# Minibinder variants against an AraC effector-binding domain

The target is an AraC effector-binding domain-containing protein from Bacillales.

Target sequence: MDNCTLITKPAFNLVGISYCGPYSTFPDEAIRLQTEFLARKHELNVEMKSSLLYSPYFGNEVFATYWACFEVAHMESIPKGMVQFIIPERTYAMVTCTNKRIGEGYEQLTSWMNEQKLLKRENAVSLEIFYMDEHLEEEPVDLLIPILEQ

Starting binder sequence: NDYYANFSRDAAPELREVKKRIAGYSKEEKDEEIYKVAERFVREIAEEPGNPKLDEDVVSQLADVIKKFLK

A model of the two together, with the target as the first chain:
């Protein structure tokens, strides 16, 4: 039984920081980026809509660009070194896994997409959504791959 | 984390062709061409509706990554 599904997310606003580097530096640099961003949480001057950590990314076997963001209401000004952008309403193929089994999650999700004849929207960012909970040994993570609508 | 299963495209063959094309270039000519390749990648990403805008620092960072990849 697959736990993969389709989900349409309405447009949402992100504020965060980014890293671009060699594929071989992942996941270490993604974890470092997220740690750096969370240490700067106090610099955000609006109430956050959720405590979820959003990581859009784009990449290939040579390099990746990865973000660490909070979903927040539009900010009139943002902290130095941060970016603010809107992800539009999109449909994604999604699976939930844990932060320690992300590779298994992607293998399951991409196999399911192939079985369902779903095509990835090339060049659009994929999303990882981390459900942070310091009381858990393994935190849930949603993996979202944007698809071409049928 | 194994992002390989979710790659947007295969860049390595394109970069190998760049390496062949610039083999006889001066250091300055190689650096310029690598920067143009990085700029093209960033532009293609940024042109997708709804992708985050990538600042000019990303182009320079990507150029450095490509330069190291080409050895």
């Amino acid at each position: 039984m697959d736990n993969c599904t389709l989900i349409t997310k309405p447009a949402f606003n992100l504020v965060g920081i980014s890293y671009c580097g060699p594929y071989s530096t992942f996941p270490d640099e993604a974890i470092r980026l997220q740690t750096e961003f969370l240490a700067r949480k106090h610099e955000l001057n609006v109430e956050m809509k959720s405590s979820l950590l959003y990581s859009p990314y784009f990449g290939n076997e040579v390099f990746a660009t990865y973000w660490a963001c909070f979903e927040v209401a539009h900010m009139e000004s943002i902290p130095k070194g941060m970016v603010q952008f809107i992800i539009p309403e999109r449909t994604y193929a999604m699976v939930t896994c844990t932060n320690k089994r992300i590779g298994e999650g992607y293998e399951q999700l991409t196999s399911w997409m192939n079985e369902q004849k779903l095509l990835k929207r090339e060049n659009a960012v994929s999303l990882e959504i981390f459900y942070m909970d310091e009381h858990l040994e393994e935190e849930p993570v949603d993996l979202l791959i944007p698809i071409l609508e049928q | 984390n194994d992002y390989y299963a979710n790659f947007s495209r295969d860049a390595a063959p394109e970069l190998r062709e760049v390496k062949k094309r610039i083999a006889g270039y001066s250091k300055e000519e190689k650096d310029e061409e690598i920067y143009k390749v990085a700029e093209r990648f960033v532009r293609e990403i940024a042109e997708e509706p709804g992708n985050p805008k990538l600042d000019e620092d990303v182009v320079s960072q990507l150029a450095d990554v490509i330069k190291k990849f080409l050895k």

Every structure and every effect on binding described here is a computer prediction, not a measurement.

## 1. Leucine 62 to tyrosine

Leu62, in the binder's third helix, rests against the target's Cys20 and Phe63. What happens when it becomes tyrosine?

Computed binding stays about level, and the starting design remains the baseline. Tyr62 keeps both partners and hydrogen-bonds to target Thr65. Contacts lost elsewhere, including some made by binder Tyr3, may cancel the gain.

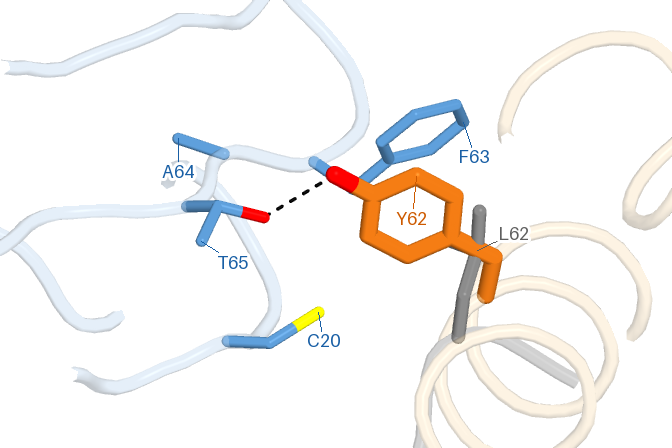
Leucine 62 to tyrosine, with the old side chain gray, the new one orange, and target Cys20, Phe63 and Thr65 blue. Only one of the repeated predictions is pictured each time, with dashes for its possible hydrogen bonds; the text counts only contacts that most of the models share.

## 2. Isoleucine 45 to phenylalanine

In the binder's second helix, Ile45 touches target Phe58. How does an aromatic ring fare in its place?

The modelled interface is about as good as before, so the baseline stands. Phe45 also reaches target Trp67 and Val125, but binder Asn6 loses hydrogen bonds to target Lys120 and Ser126, possibly an even trade.

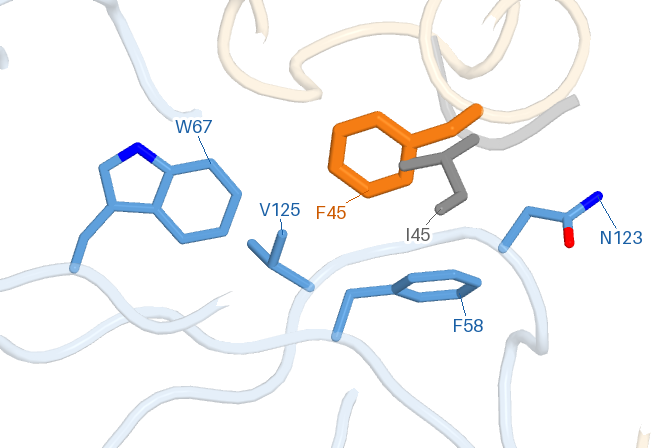
Isoleucine 45 to phenylalanine, beside target Phe58, Trp67 and Val125.

## 3. Leucine 15 to isoleucine

Leu15, in the binder's first helix, meets target Val62. Does moving the side chain's branch point, by mutation to isoleucine, matter?

The mutation is computed to be neutral and is not kept. Ile15 still meets Val62, suggesting that either hydrophobic shape serves.

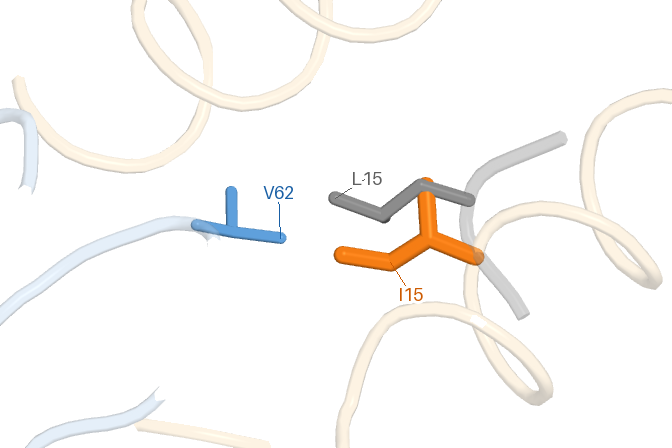
Leucine 15 to isoleucine, next to target Val62.

## 4. Tyrosine 3 to isoleucine

Tyr3, in the binder's N-terminal loop, lies among target Phe26, Tyr57, Tyr66 and Tyr106 and hydrogen-bonds to Glu128. What follows if isoleucine replaces it?

Computed binding hardly moves, and the baseline is unchanged. Of those partners, Ile3 retains only Tyr57, so the contacts do not explain this tolerance.

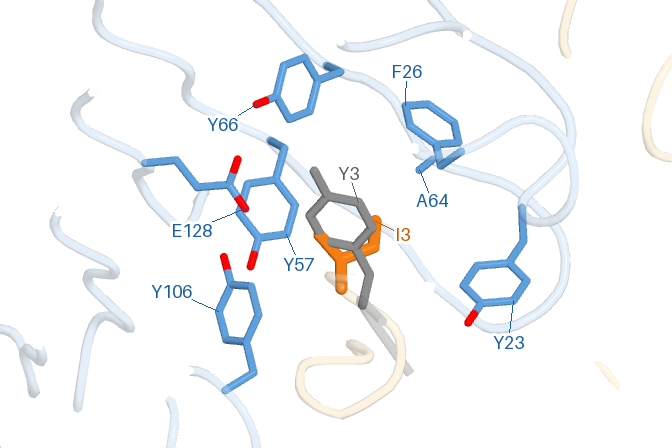
Tyrosine 3 to isoleucine, among target Phe26, Tyr57, Tyr66, Tyr106 and Glu128.

## 5. Alanine 5 to asparagine

In the same binder loop, Ala5 only grazes target Tyr106 and Thr110. What does a polar asparagine do here?

The modelled interface improves greatly, and this variant becomes the baseline. The binder shifts, with Asn5 lying against target Asn60 and its backbone hydrogen-bonding to target Lys120. Binder Tyr3 leaves target Phe26 and Glu128, while its backbone bonds to target Tyr23 and Tyr57. The benefit probably comes from the whole loop settling differently.

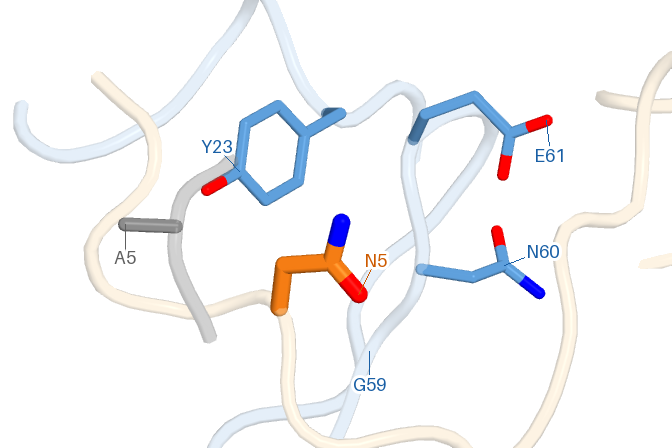
Alanine 5 to asparagine near target Tyr23, Gly59, Asn60 and Glu61, with the old binder laid onto the new pose.

## 6. Asparagine 51 to glutamine

Asn51, in the loop between the binder's second and third helices, hydrogen-bonds to the backbone of target Asn123 and Val125. What if glutamine holds the same amide one carbon farther out?

Computed binding goes down sharply, and Asn51 stays. No reliable bound arrangement emerges, so the new contacts are unknown. Bonds to a backbone demand precise geometry, which the longer side chain may be unable to meet.

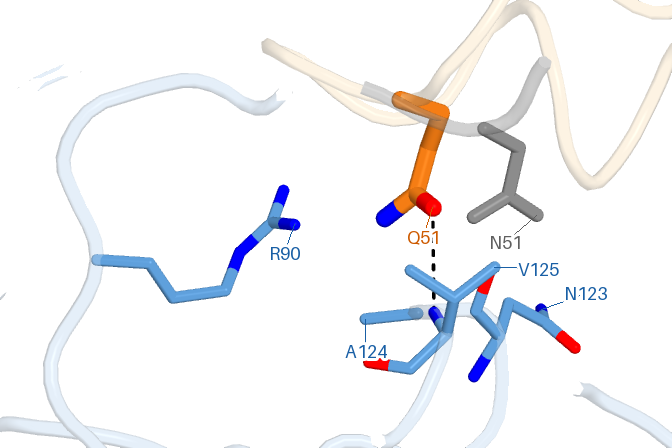
Asparagine 51 to glutamine, with target Arg90, Asn123, Ala124 and Val125.

## 7. Asparagine 5 to histidine

The binder's Asn5 contacts target Asn60 and, through its backbone, Lys120. How does histidine, also polar, compare?

It is computed to be strongly unfavorable, so the baseline keeps asparagine. His5 finds no stable partner, and binder Tyr3 rearranges, losing its bond to target Tyr57. The bulkier ring may not fit the loop arrangement that asparagine supports.

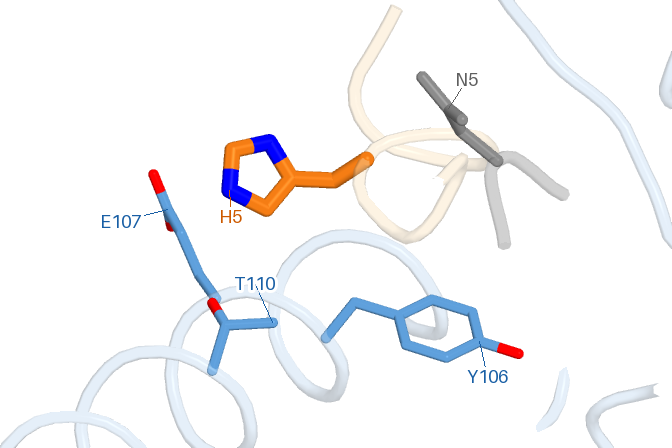
Asparagine 5 to histidine near target Tyr106, Glu107 and Thr110, with the old binder superimposed on the new pose.

## 8. Alanine 11 to valine

Ala11, in the binder's first helix, touches target Val62, and its backbone hydrogen-bonds to target Glu61. What comes of enlarging it to valine?

Computed binding goes up, and Val11 joins the baseline. It preserves both contacts and also reaches target Asn60. The added methyl groups plausibly fill spare room against this target loop.

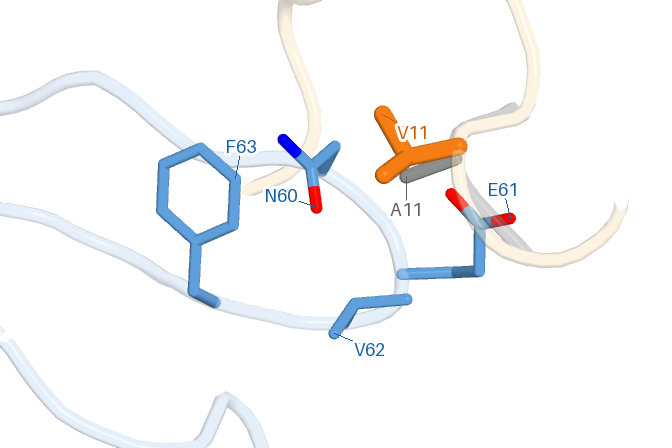
Alanine 11 to valine, facing target Asn60, Glu61 and Val62.

## 9. Proline 52 to valine

The binder's loop residue Pro52 sits against target Trp67 and Phe85. How does valine, similarly small and nonpolar, perform?

The modelled interface deteriorates, and proline is retained. Val52 merely brushes Phe85. Proline restrains the backbone and stacks well on aromatic rings, and either property could be what valine lacks.

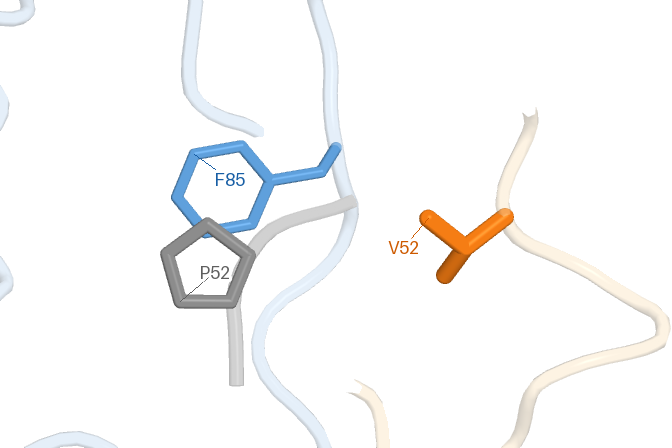
Proline 52 to valine near target Phe85, with the old binder overlaid on the new pose.

## 10. Glutamine 61 to methionine

From the binder's third helix, Gln61 leans on target Cys20 and hydrogen-bonds to its backbone. What is the effect of a nonpolar methionine?

Computed binding falls steeply, and the mutation is dropped. Met61 touches target Cys20 and Gly21 but loses the hydrogen bond, suggesting that this strand needs a polar partner. Binder Tyr3 also loses backbone bonds to target Tyr23 and Tyr57, so the cost may not be wholly local.

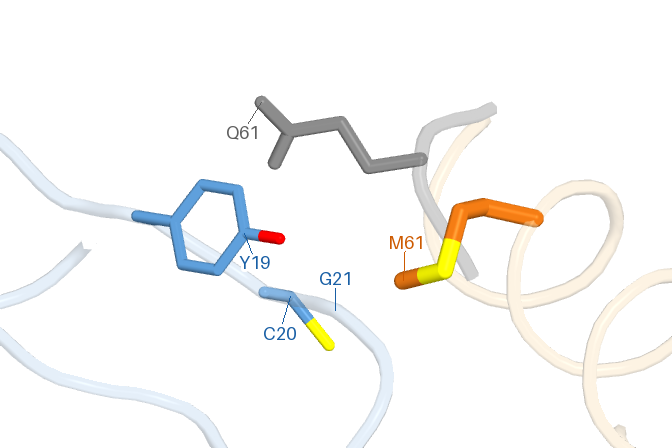
Glutamine 61 to methionine, alongside target Tyr19, Cys20 and Gly21.

## 11. Phenylalanine 7 to serine and aspartate 57 to lysine

The binder's loop residue Phe7 touches target Phe58, Asn60 and Asn123 and pairs backbones with Gly59, while Asp57 in its third helix has no lasting contact. What happens when they become serine and lysine, respectively?

The pair is computed to be favorable, and both enter the baseline. Ser7 keeps those contacts except Asn123, and Lys57 just skims target Ser18. Binder Tyr4 gains target Pro27, while binder Asn5 trades its backbone bond to target Lys120 for one to Tyr23. A smaller residue may let the loop settle, but neither mutation can be credited alone.

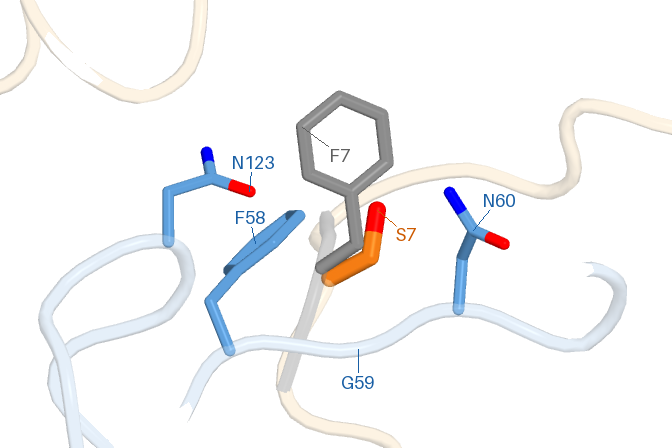
Phenylalanine 7 to serine, with target Phe58, Gly59, Asn60 and Asn123.

## 12. Tyrosine 3 to isoleucine

Binder Tyr3 now lies along a target helix at Gly103, Tyr106 and Glu107, hydrogen-bonding to the last. How does isoleucine fare in this setting?

Computed binding is essentially unchanged, and the baseline keeps tyrosine. Ile3 retains Tyr106 and an existing backbone bond to target Tyr23, so the ring and its hydroxyl appear dispensable.

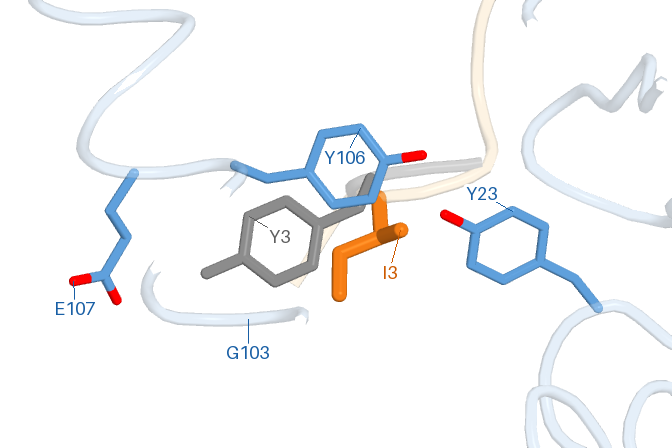
Tyrosine 3 to isoleucine, beside target Tyr23, Gly103, Tyr106 and Glu107.

## 13. Tyrosine 4 to isoleucine and aspartate 10 to histidine

Binder Tyr4 nestles among target Tyr23, Phe26, Pro27, Tyr57 and Tyr66 and hydrogen-bonds to Glu128. Farther along the binder loop, Asp10 sits near the like-charged target Glu61. What do isoleucine at 4 and histidine at 10 bring?

The modelled interface deteriorates, and neither is kept. Ile4 stays among the aromatics but loses the Glu128 bond and backbone bonds to target Tyr23 and Gly59. His10 scarcely reaches Glu61. The lost bonds may outweigh any relief of repulsion, though the two effects are not separated.

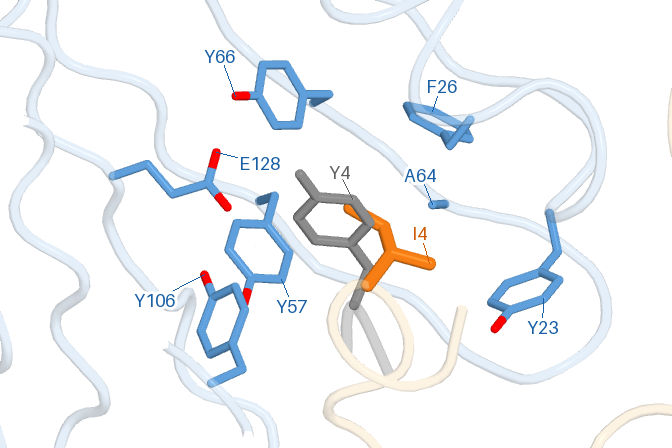
Tyrosine 4 to isoleucine, among target Tyr23, Phe26, Tyr57, Tyr66 and Glu128.

## 14. Asparagine 5 to proline and proline 52 to valine

Binder Asn5 contacts target Tyr23 and Asn60, while binder Pro52 meets target Pro56, Trp67, Phe85 and Val125. What results from proline at 5 together with valine at 52?

Computed binding goes down, leaving the baseline in place. The binder shifts, Pro5 moves against target Tyr57, Tyr106 and Ile145, and the loop's backbone bonds to Tyr23 from positions 2 through 5 disappear. Val52 holds no stable contact. Since valine alone is computed to be unfavorable in trial 9, the share due to Pro5 is uncertain.

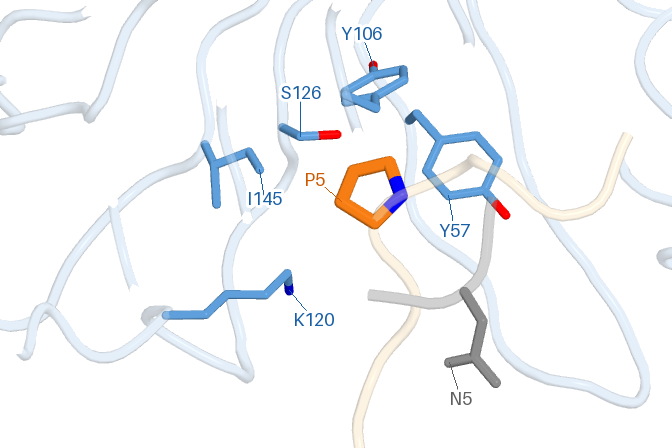
Asparagine 5 to proline near target Tyr57, Tyr106 and Ile145, with the old binder laid onto the new pose.

## 15. Serine 7 to tyrosine and lysine 53 to leucine

Binder Ser7 contacts target Phe58, Gly59 and Asn60, and the backbone of the binder's loop residue Lys53 hydrogen-bonds to target Trp67. Where do tyrosine at 7 and leucine at 53 lead?

The combination is computed to be highly unfavorable and is set aside. Tyr7 keeps serine's contacts, but Leu53 loses Trp67, and binder Asn5 switches from target Tyr23 back to Lys120. A ring at 7 may impose the earlier loop arrangement, although either mutation could account for the drop.

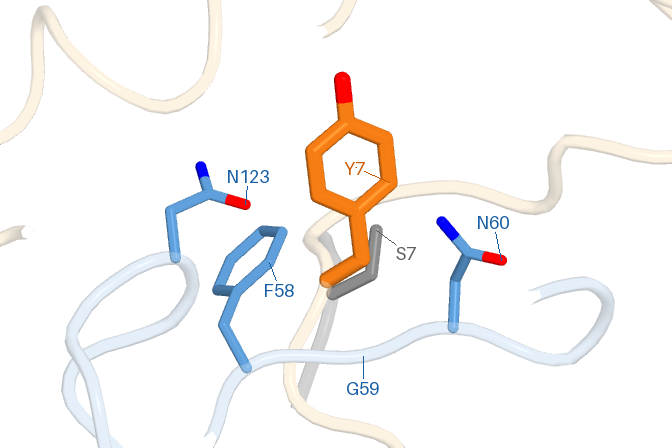
Serine 7 to tyrosine, next to target Phe58, Gly59, Asn60 and Asn123.

## 16. Proline 52 to glutamate

Binder Pro52 rests on target Pro56, Trp67, Phe85 and Val125. What does a charged glutamate do there?

The modelled interface deteriorates, and proline stays. Glu52 makes no persistent contact, and binder Asn6 loses bonds to target Asn123 and Ala124. A carboxylate suits this nonpolar patch poorly, but valine also falls short, which points to the loss of proline's shape.

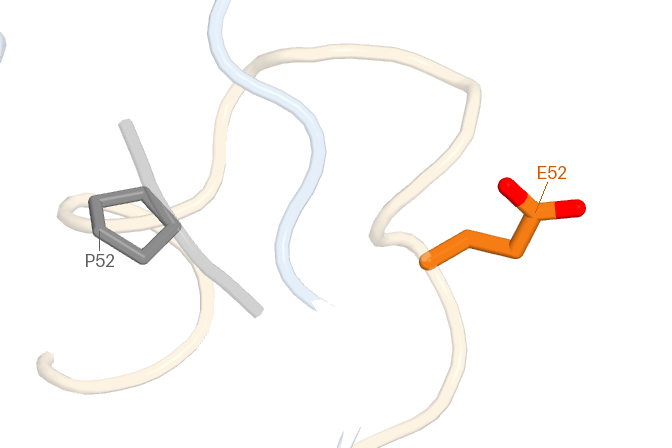
Proline 52 to glutamate, with the old binder overlaid on the new pose and no target residue close enough to draw.

## The best design and what the predictions favor

The baseline from trial 11 ranks highest, with computed binding far above that of the start. It carries alanine 5 to asparagine, phenylalanine 7 to serine, alanine 11 to valine and aspartate 57 to lysine.

Final binder sequence: NDYYNNSSRDVAPELREVKKRIAGYSKEEKDEEIYKVAERFVREIAEEPGNPKLDEKVVSQLADVIKKFLK

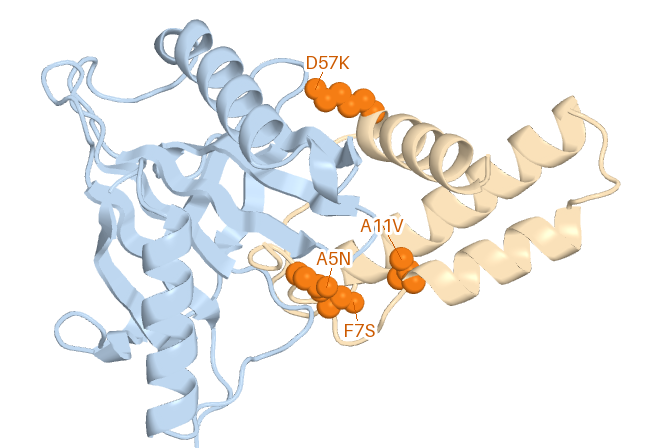
The final complex, with the target pale blue, the binder pale orange and the side chains that differ from the start as orange spheres.

The predictions favor an N-terminal binder loop rich in hydrogen bonds. Its Tyr4 sits in the target's aromatic pocket and reaches Glu128, its Asn5 lies against target Tyr23 and Asn60, and its Asn6 bonds to the target backbone. Valine is preferred to alanine at binder position 11, while Ser7 is supported only together with Lys57.

Elsewhere they favor binder amides that meet target backbone, Asn51 at Asn123 and Val125 and Gln61 at Cys20, along with binder Pro52 against target Trp67 and Phe85. Binder positions 3, 15, 45 and 62 each accept the other hydrophobic or aromatic side chain tried, without predicted gain.

The predictions argue against lengthening the binder's Asn51, putting methionine at 61 or histidine at 5, and replacing Pro52. They also disfavor Ile4 with His10, and Tyr7 with Leu53. Against this target, preserving loop shape and well-placed hydrogen bonds appears to count for more than adding bulk.